Engineer: The target is the NADPH-dependent FMN reductase from Thiomicrospira: MKFVGISGSLRAASTNTALLRATQELLPEGVTMEMVTLNALPMLNPDDLANGFPDLVNQLAAQAKAADALILATPEYNYSISAALKNYIDWLSIHPDAPFKHKPIAIMSSSPGIFGGARAQYHLRQMFIYADAKVLNGPEIMVGLSGEKITEQGELVDAASRDLIAQQMQALAKLAS

The starting design is a 72-residue minibinder: SMSYREEVEAWLRENGYEGTPKIRRIAQILLDYAPPDKSPEARAKFDEAMEEFKDIVETILEMEAEEDEGSQ

Folding the sequences together gives this model.
């Protein structure tokens, strides 16, 4: 069983990318996860479709389509998801492979604030209604006070957060099976 | 005087959210943060977190309204 983890953060030291690194250590037996960063993804411009889809977009769509489940880790910027993650969703939502349709999806976030990106998560759930994705309802992974829970080396050390991620991955594997 | 927990529970009851699992989950985050004392500094921190909590509730309600429209 293969998962794909997408970081909505472009910066190397992102605590949301750190959540995905922790997730690789917390997968059920028989499950692997590939990590994806969005640094090379161009901004969606429909004028570019006159030349067909960019190679990277075709590659990301095929990867998401083939995955048994997706994991989206997002920061909360201006009460919502990052522009990078929105761009990923927008590109793949117009791709003819329809990689989100019926796709099992888990959502996680971290932030310095106490609510750990709650607004971003609920906005993100709305974005998959049209695509008819199977977004996992719980457990919700909202890692607040991230400065206390994630080290400068990018390690999630908070035992409660790690336990919830492990539970979420078990639930995601069940949804994907 | 009311505890911070009593204030949150009163607000939930007043708005009809006592039986709403998503809202209660976010309320628990607020309550886990709440300071143990009532100093003016602690009160200001709680009031700020309470306002953020209310805004998150509004986001949940908007999501649920759109979800219902999208499934029809």
């Amino acid at each position: 069983m293969k998962f794909v983890g997408i970081s909505g953060s472009l910066r190397a030291a992102s605590t949301n990318t750190a959540l995905l690194r922790a997730t690789q250590e917390l997968l059920p037996e028989g499950v692997t996860m590939e990590m994806v960063t969005l640094n090379a993804l161009p901004m969606l411009n429909p004028d570019d479709l006159a030349n067909g889809f960019p190679d990277l977009v075709n590659q990301l769509a095929a990867q998401a389509k083939a995955a048994d489940a997706l994991i989206l880790a997002t920061p909360e910027y201006n009460y919502s998801i990052s522009a990078a993650l929105k761009n990923y969703i927008d590109w793949l939502s117009i791709h003819p492979d329809a990689p989100f349709k019926h796709k099992p999806i888990a959502i996680m976030s971290s932030s310095p604030g106490i609510f750990g990106g709650a607004r971003a998560q609920y906005h993100l759930r709305q974005m998959f209604i049209y695509a008819d994705a199977k977004v996992l309802n719980g457990p919700e992974i909202m890692v607040g006070l991230s400065g206390e829970k994630i080290t400068e080396q990018g390690e999630l050390v908070d035992a409660a957060s790690r336990d919830l991620i492990a539970q979420q991955m078990q639930a995601l594997a069940k949804l994907a099976s | 005087s009311m505890s911070y927990r009593e204030e949150v529970e009163a607000w939930l009851r007043e708005n009809g959210y006592e039986g709403t699992p998503k809202i209660r989950r976010i309320a628990q985050i607020l309550l886990d943060y709440a300071p143990p004392d009532k100093s003016p500094e602690a009160r200001a921190k709680f009031d700020e977190a309470m306002e953020e909590f209310k805004d998150i509730v509004e986001t949940i309600l908007e999501m649920e309204a759109e979800e219902d429209e999208g499934s029809q």

What is the site like?

Analyst: Target loops present hydrophobic I114 and F115 and acidic E76 and E140, and a strand supplies M142. A helical stretch carries A118, R119, Y122, H123, R125, Q126 and I129. The binder meets this surface with its second and third helices. All structures and binding effects here are computed predictions, not measurements.

Engineer: What happens with F53V? Binder F53, in helix 3, rests against target F115.

Analyst: Predicted binding is reduced, and the variant cannot be placed reliably on the target. Valine is probably too short to replace the contact between the two rings. F53 stays.

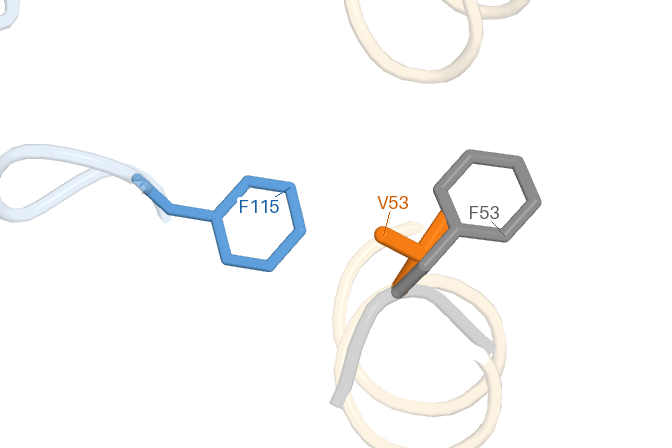
Binder swap F53V, overlaid on the earlier pose near target F115, with the old side chain gray, the new one orange and target residues blue. Each close-up shows one of several predicted models, with close polar atoms joined by dashes; a bond that most other predictions lack is treated as absent in the text.

Engineer: In binder helix 2, Y33 touches target I114. What about Y33F?

Analyst: Predicted binding is essentially unchanged. Phenylalanine still meets I114, which suggests the hydroxyl adds little. The baseline, meaning the best design so far, keeps Y33.

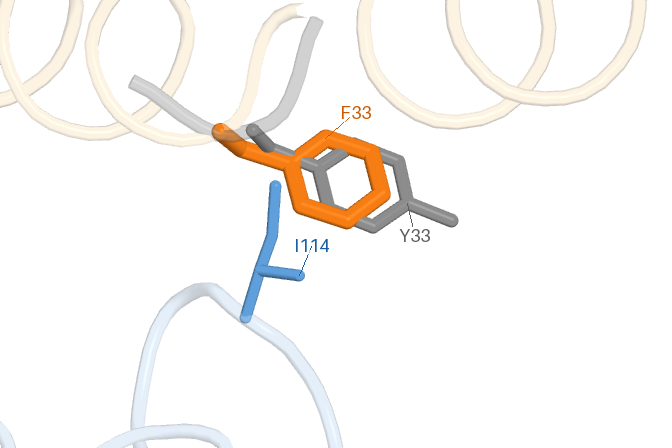
Binder swap Y33F beside target I114.

Engineer: And F53E, replacing the binder ring that lies against target F115?

Analyst: It is a poorer predicted binder, with no dependable placement, and is dropped. A carboxylate likely pays a price for shedding water beside a nonpolar ring.

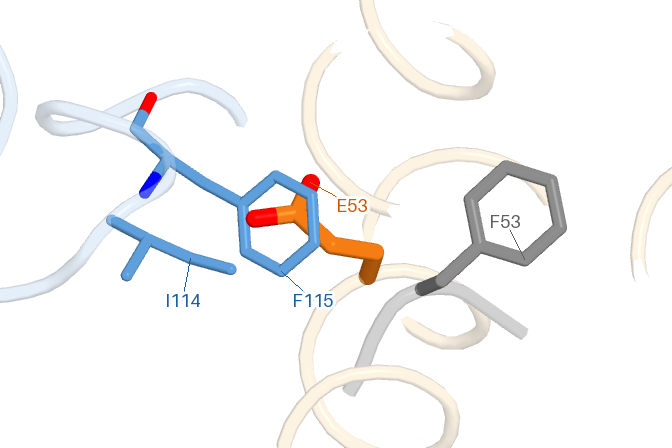
Binder swap F53E, overlaid on the earlier pose near target I114 and F115.

Engineer: Take R25K/E52W. Binder R25, in helix 2, grazes target E140. Binder E52, in helix 3, contacts target F115 and forms a salt bridge with R119, though it sits near the target's similarly charged E76.

Analyst: The pair is predicted to diminish binding, so the baseline stands. The variant's position is uncertain. Losing the salt bridge and adding bulk may outweigh any relief from repulsion, but neither swap is tested alone.

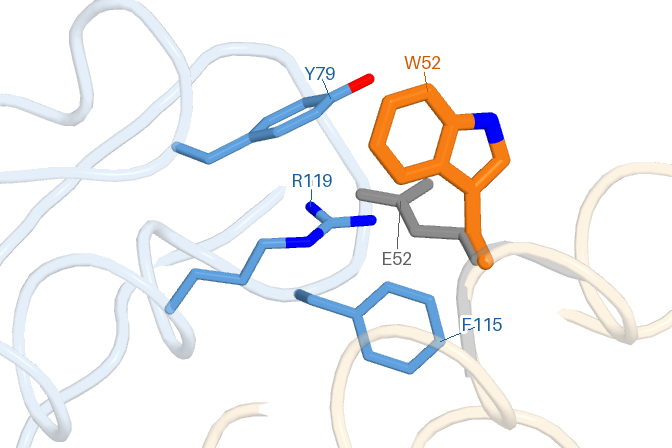
Binder swap E52W, overlaid on the earlier pose near target Y79, F115 and R119.

Engineer: Binder A49, in helix 3, only brushes target I114 and F115. How does A49N fare?

Analyst: It is a better predicted binder and becomes the baseline. N49 settles against I114, and binder I56 gains contact with target Y122. The longer side chain plausibly fills space at the interface edge, where its amide can stay hydrated.

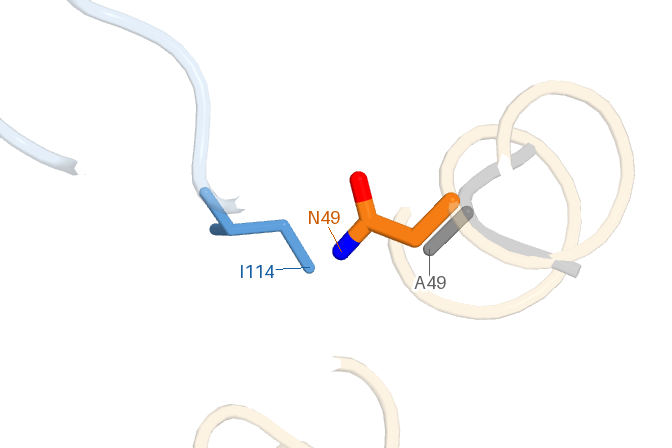
Binder swap A49N beside target I114.

Engineer: What about Y33L/E67Y? In this baseline, binder Y33 touches target I114 and L145, while binder E67, in helix 3, meets target I129.

Analyst: Predicted binding is sharply reduced, and neither swap is kept. No trustworthy bound arrangement emerges, so the contacts cannot tell us which swap is responsible.

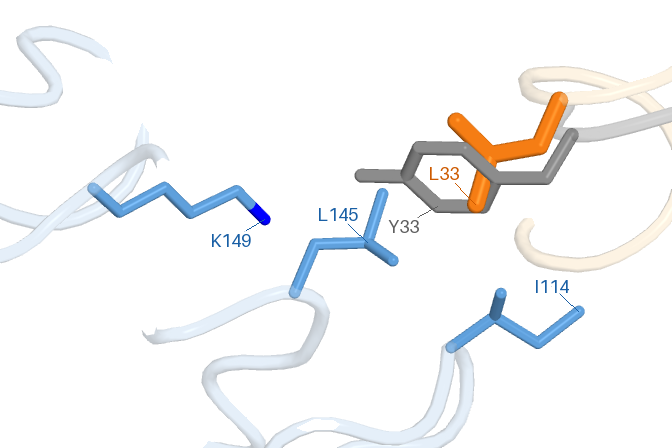
Binder swap Y33L with target I114, L145 and K149.

Engineer: Binder I26, in helix 2, lies against target F115 and M142. What does I26F do?

Analyst: It is predicted to boost binding and is carried forward. F26 keeps both contacts and also reaches target A118 and Y122, although binder I56 loses touch with Y122. The larger ring seems to fill a hydrophobic hollow that isoleucine only partly occupies.

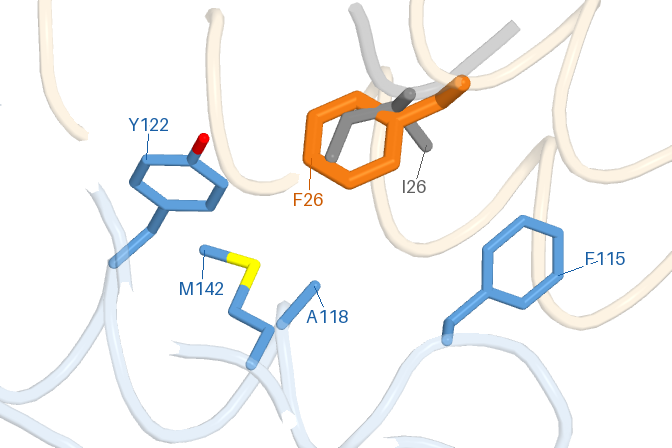
Binder swap I26F among target F115, A118, Y122 and M142.

Engineer: Consider I56M/T59D, both in binder helix 3. I56 contacts target F115, A118 and R119, and T59 now sits against target Y122 and H123.

Analyst: That variant is expected to be a much weaker binder and is set aside. Its placement is unresolved. Flexible methionine may fit less snugly, or aspartate may be costly to bury, but their effects cannot be separated.

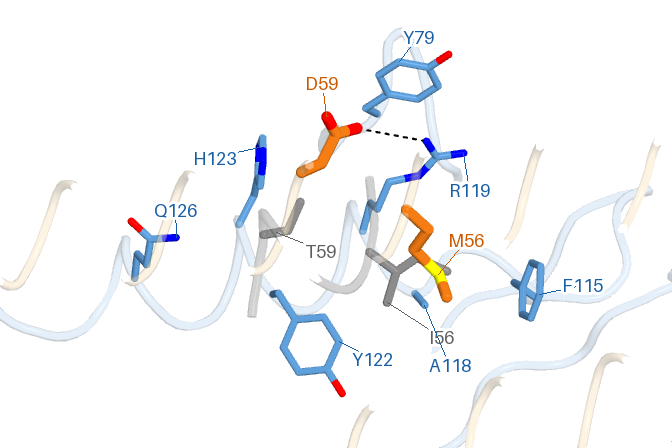
Binder swaps I56M/T59D with target Y79, F115, A118, R119, Y122, H123 and Q126.

Engineer: And F53V/I56V? Both binder residues touch target F115, with I56 also meeting A118 and R119.

Analyst: This is a far poorer predicted binder, without a reliable pose, so both originals remain. Shortening two neighbors probably leaves a gap around F115. F53V alone already lowers predicted binding in the starting design, but the baseline differs here, so the share of I56V is unclear.

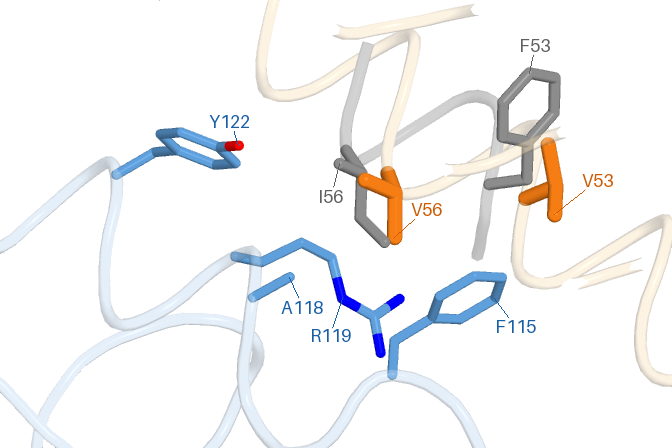
Binder swaps F53V/I56V with target F115, A118, R119 and Y122.

Engineer: What comes of F26G, where the binder ring contacts target F115, A118, Y122 and M142?

Analyst: Predicted binding is greatly reduced. Glycine makes only glancing contact with F115, and a new salt bridge from binder K22 to target E140 does not compensate. Removing the ring likely empties the hollow, and glycine may also loosen the helix. F26 stays.

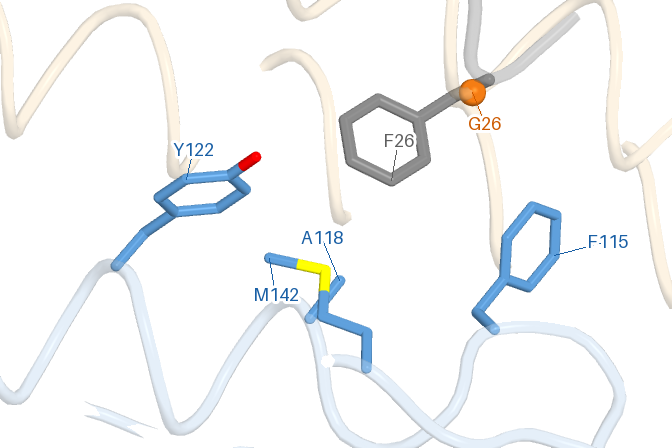
Binder swap F26G among target F115, A118, Y122 and M142.

Engineer: How about Y33W/N49Q? Both binder residues touch target I114, and Y33 also reaches target L145.

Analyst: Together they are predicted to diminish binding, and the baseline holds. Both still meet I114, but the L145 contact goes. Binder K22 forms a salt bridge with target E140, and binder R25 hydrogen-bonds to that residue's backbone. Meanwhile, binder E52 moves away from target E76 and loses its packing against R119, and binder T59 leaves target Y122. The bulkier pair may shift the binder across the site, though neither swap can be singled out.

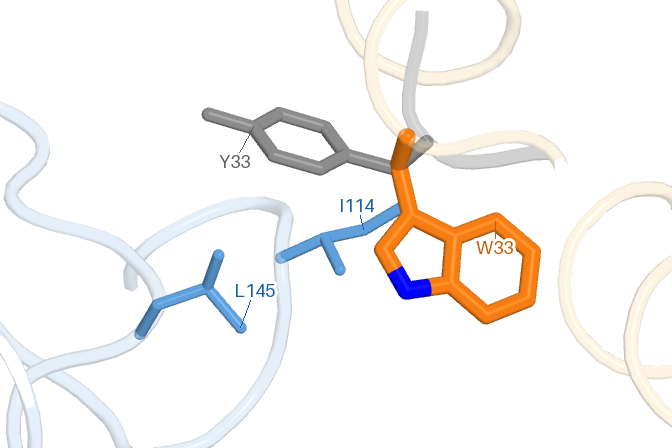
Binder swap Y33W beside target I114 and L145.

Engineer: F26Y adds a hydroxyl to the binder ring that sits among target F115, A118, Y122 and M142. What follows?

Analyst: The variant is expected to be a weaker binder and is not kept. Y26 still lies against F115, A118 and M142, and it hydrogen-bonds to target Y122 and E140. However, its packing against Y122 is lost, as are the contacts of binder T59 with target H123 and binder E67 with target I129. The hydrogen bonds apparently do not repay the cost of burying a hydroxyl and disturbing the fit.

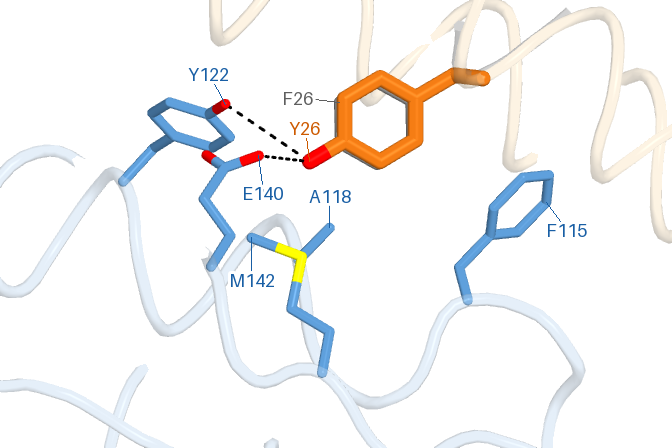
Binder swap F26Y with target F115, A118, Y122, E140 and M142.

Engineer: Binder I60, in helix 3, leans on target Y122. What is the effect of I60Q?

Analyst: It is predicted to diminish binding severely, leaving no credible placement. A polar amide is probably a poor substitute for a branched hydrocarbon against that ring. The baseline retains I60.

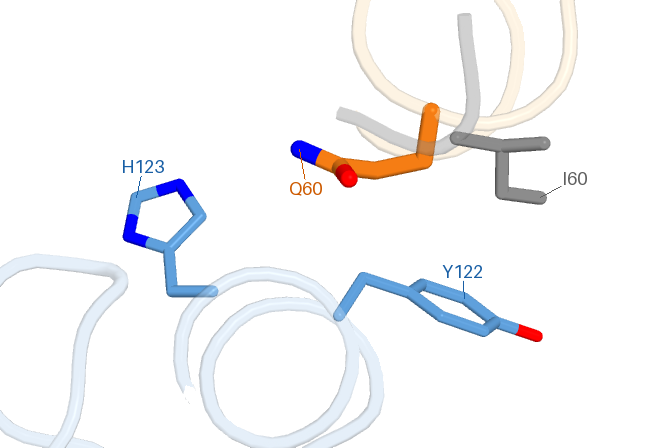
Binder swap I60Q beside target Y122 and H123.

Engineer: Farther along that helix, binder E66 skims target Q126 and I129. What about E66A?

Analyst: Predicted binding is improved, and A66 joins the baseline. It touches the same residues just as lightly, so the contacts do not explain the gain. Alanine's preference for helices, or the removal of a charge, might contribute.

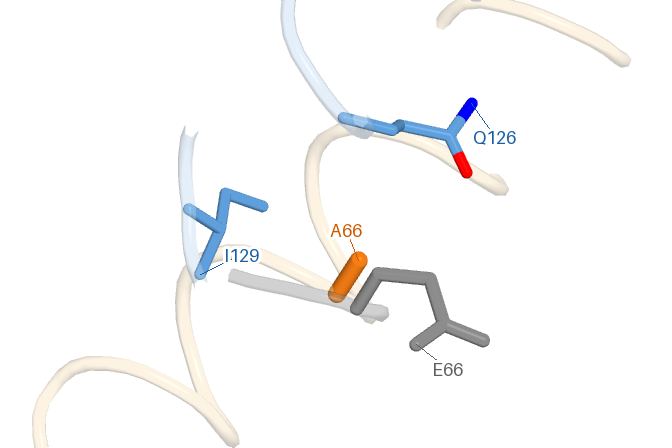
Binder swap E66A near target Q126 and I129.

Engineer: And Y33N/M63L? Binder Y33 contacts target I114 and L145, while binder M63, in helix 3, now meets target Y122 and Q126.

Analyst: This variant is expected to be a stronger binder, and both swaps are kept. N33 holds on to I114 but gives up L145, while L63 keeps both contacts and adds target R125. Leucine may sit more neatly against the target helix, but the gain can only be assigned to the pair.

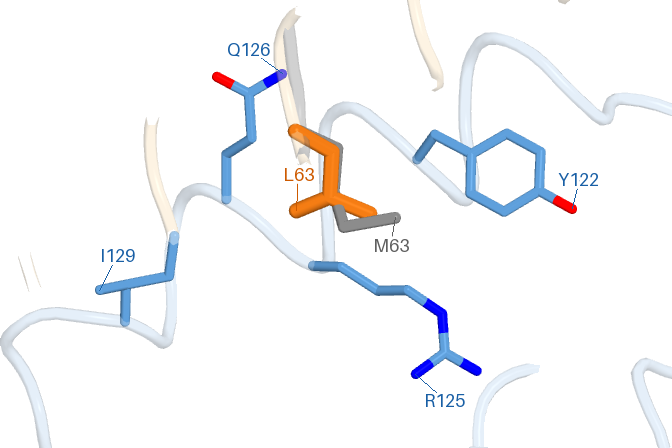
Binder swap M63L with target Y122, R125, Q126 and I129.

Engineer: Which design comes out best overall?

Analyst: The one carrying I26F/Y33N/A49N/M63L/E66A. It is a far better predicted binder than the start, and its interface is modelled with confidence. Its sequence is: SMSYREEVEAWLRENGYEGTPKIRRFAQILLDNAPPDKSPEARAKFDENMEEFKDIVETILELEAAEDEGSQ

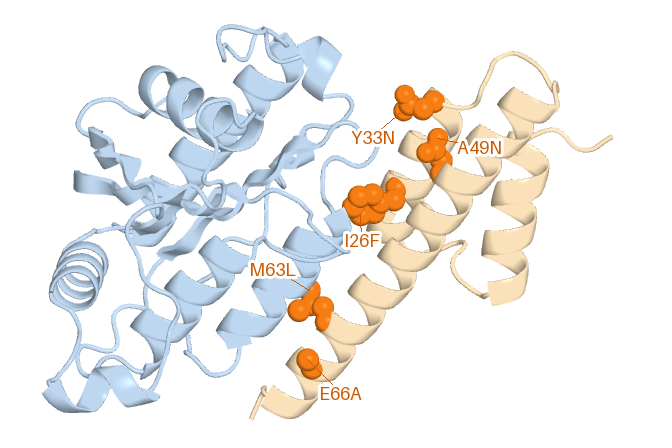
The whole final complex, with the target pale blue, the binder pale orange and side chains that differ from the start as orange spheres.

Engineer: What does this target want from a binder?

Analyst: The predictions favor close hydrophobic packing around target F115 and Y122. Binder F26 spans both, and phenylalanine there is preferred to isoleucine, tyrosine or glycine. Binder I29, L30, F53 and I56 surround F115, while T59, I60 and L63 cover Y122.

Around that core, the favored design is more polar. Binder N33 and N49 flank target I114, so position 33 need not be aromatic, at least alongside L63. Binder E52 and D55 pair with target R119, and binder K22 and R25 with target E140, though no variant isolates those salt bridges. At binder position 66, alanine is preferred to glutamate.

The predictions argue against shrinking the binder's rings at 26 and 53, or putting polar groups at 26, 53 or 60. In these variants, an added hydrogen bond or salt bridge does not make up for lost packing.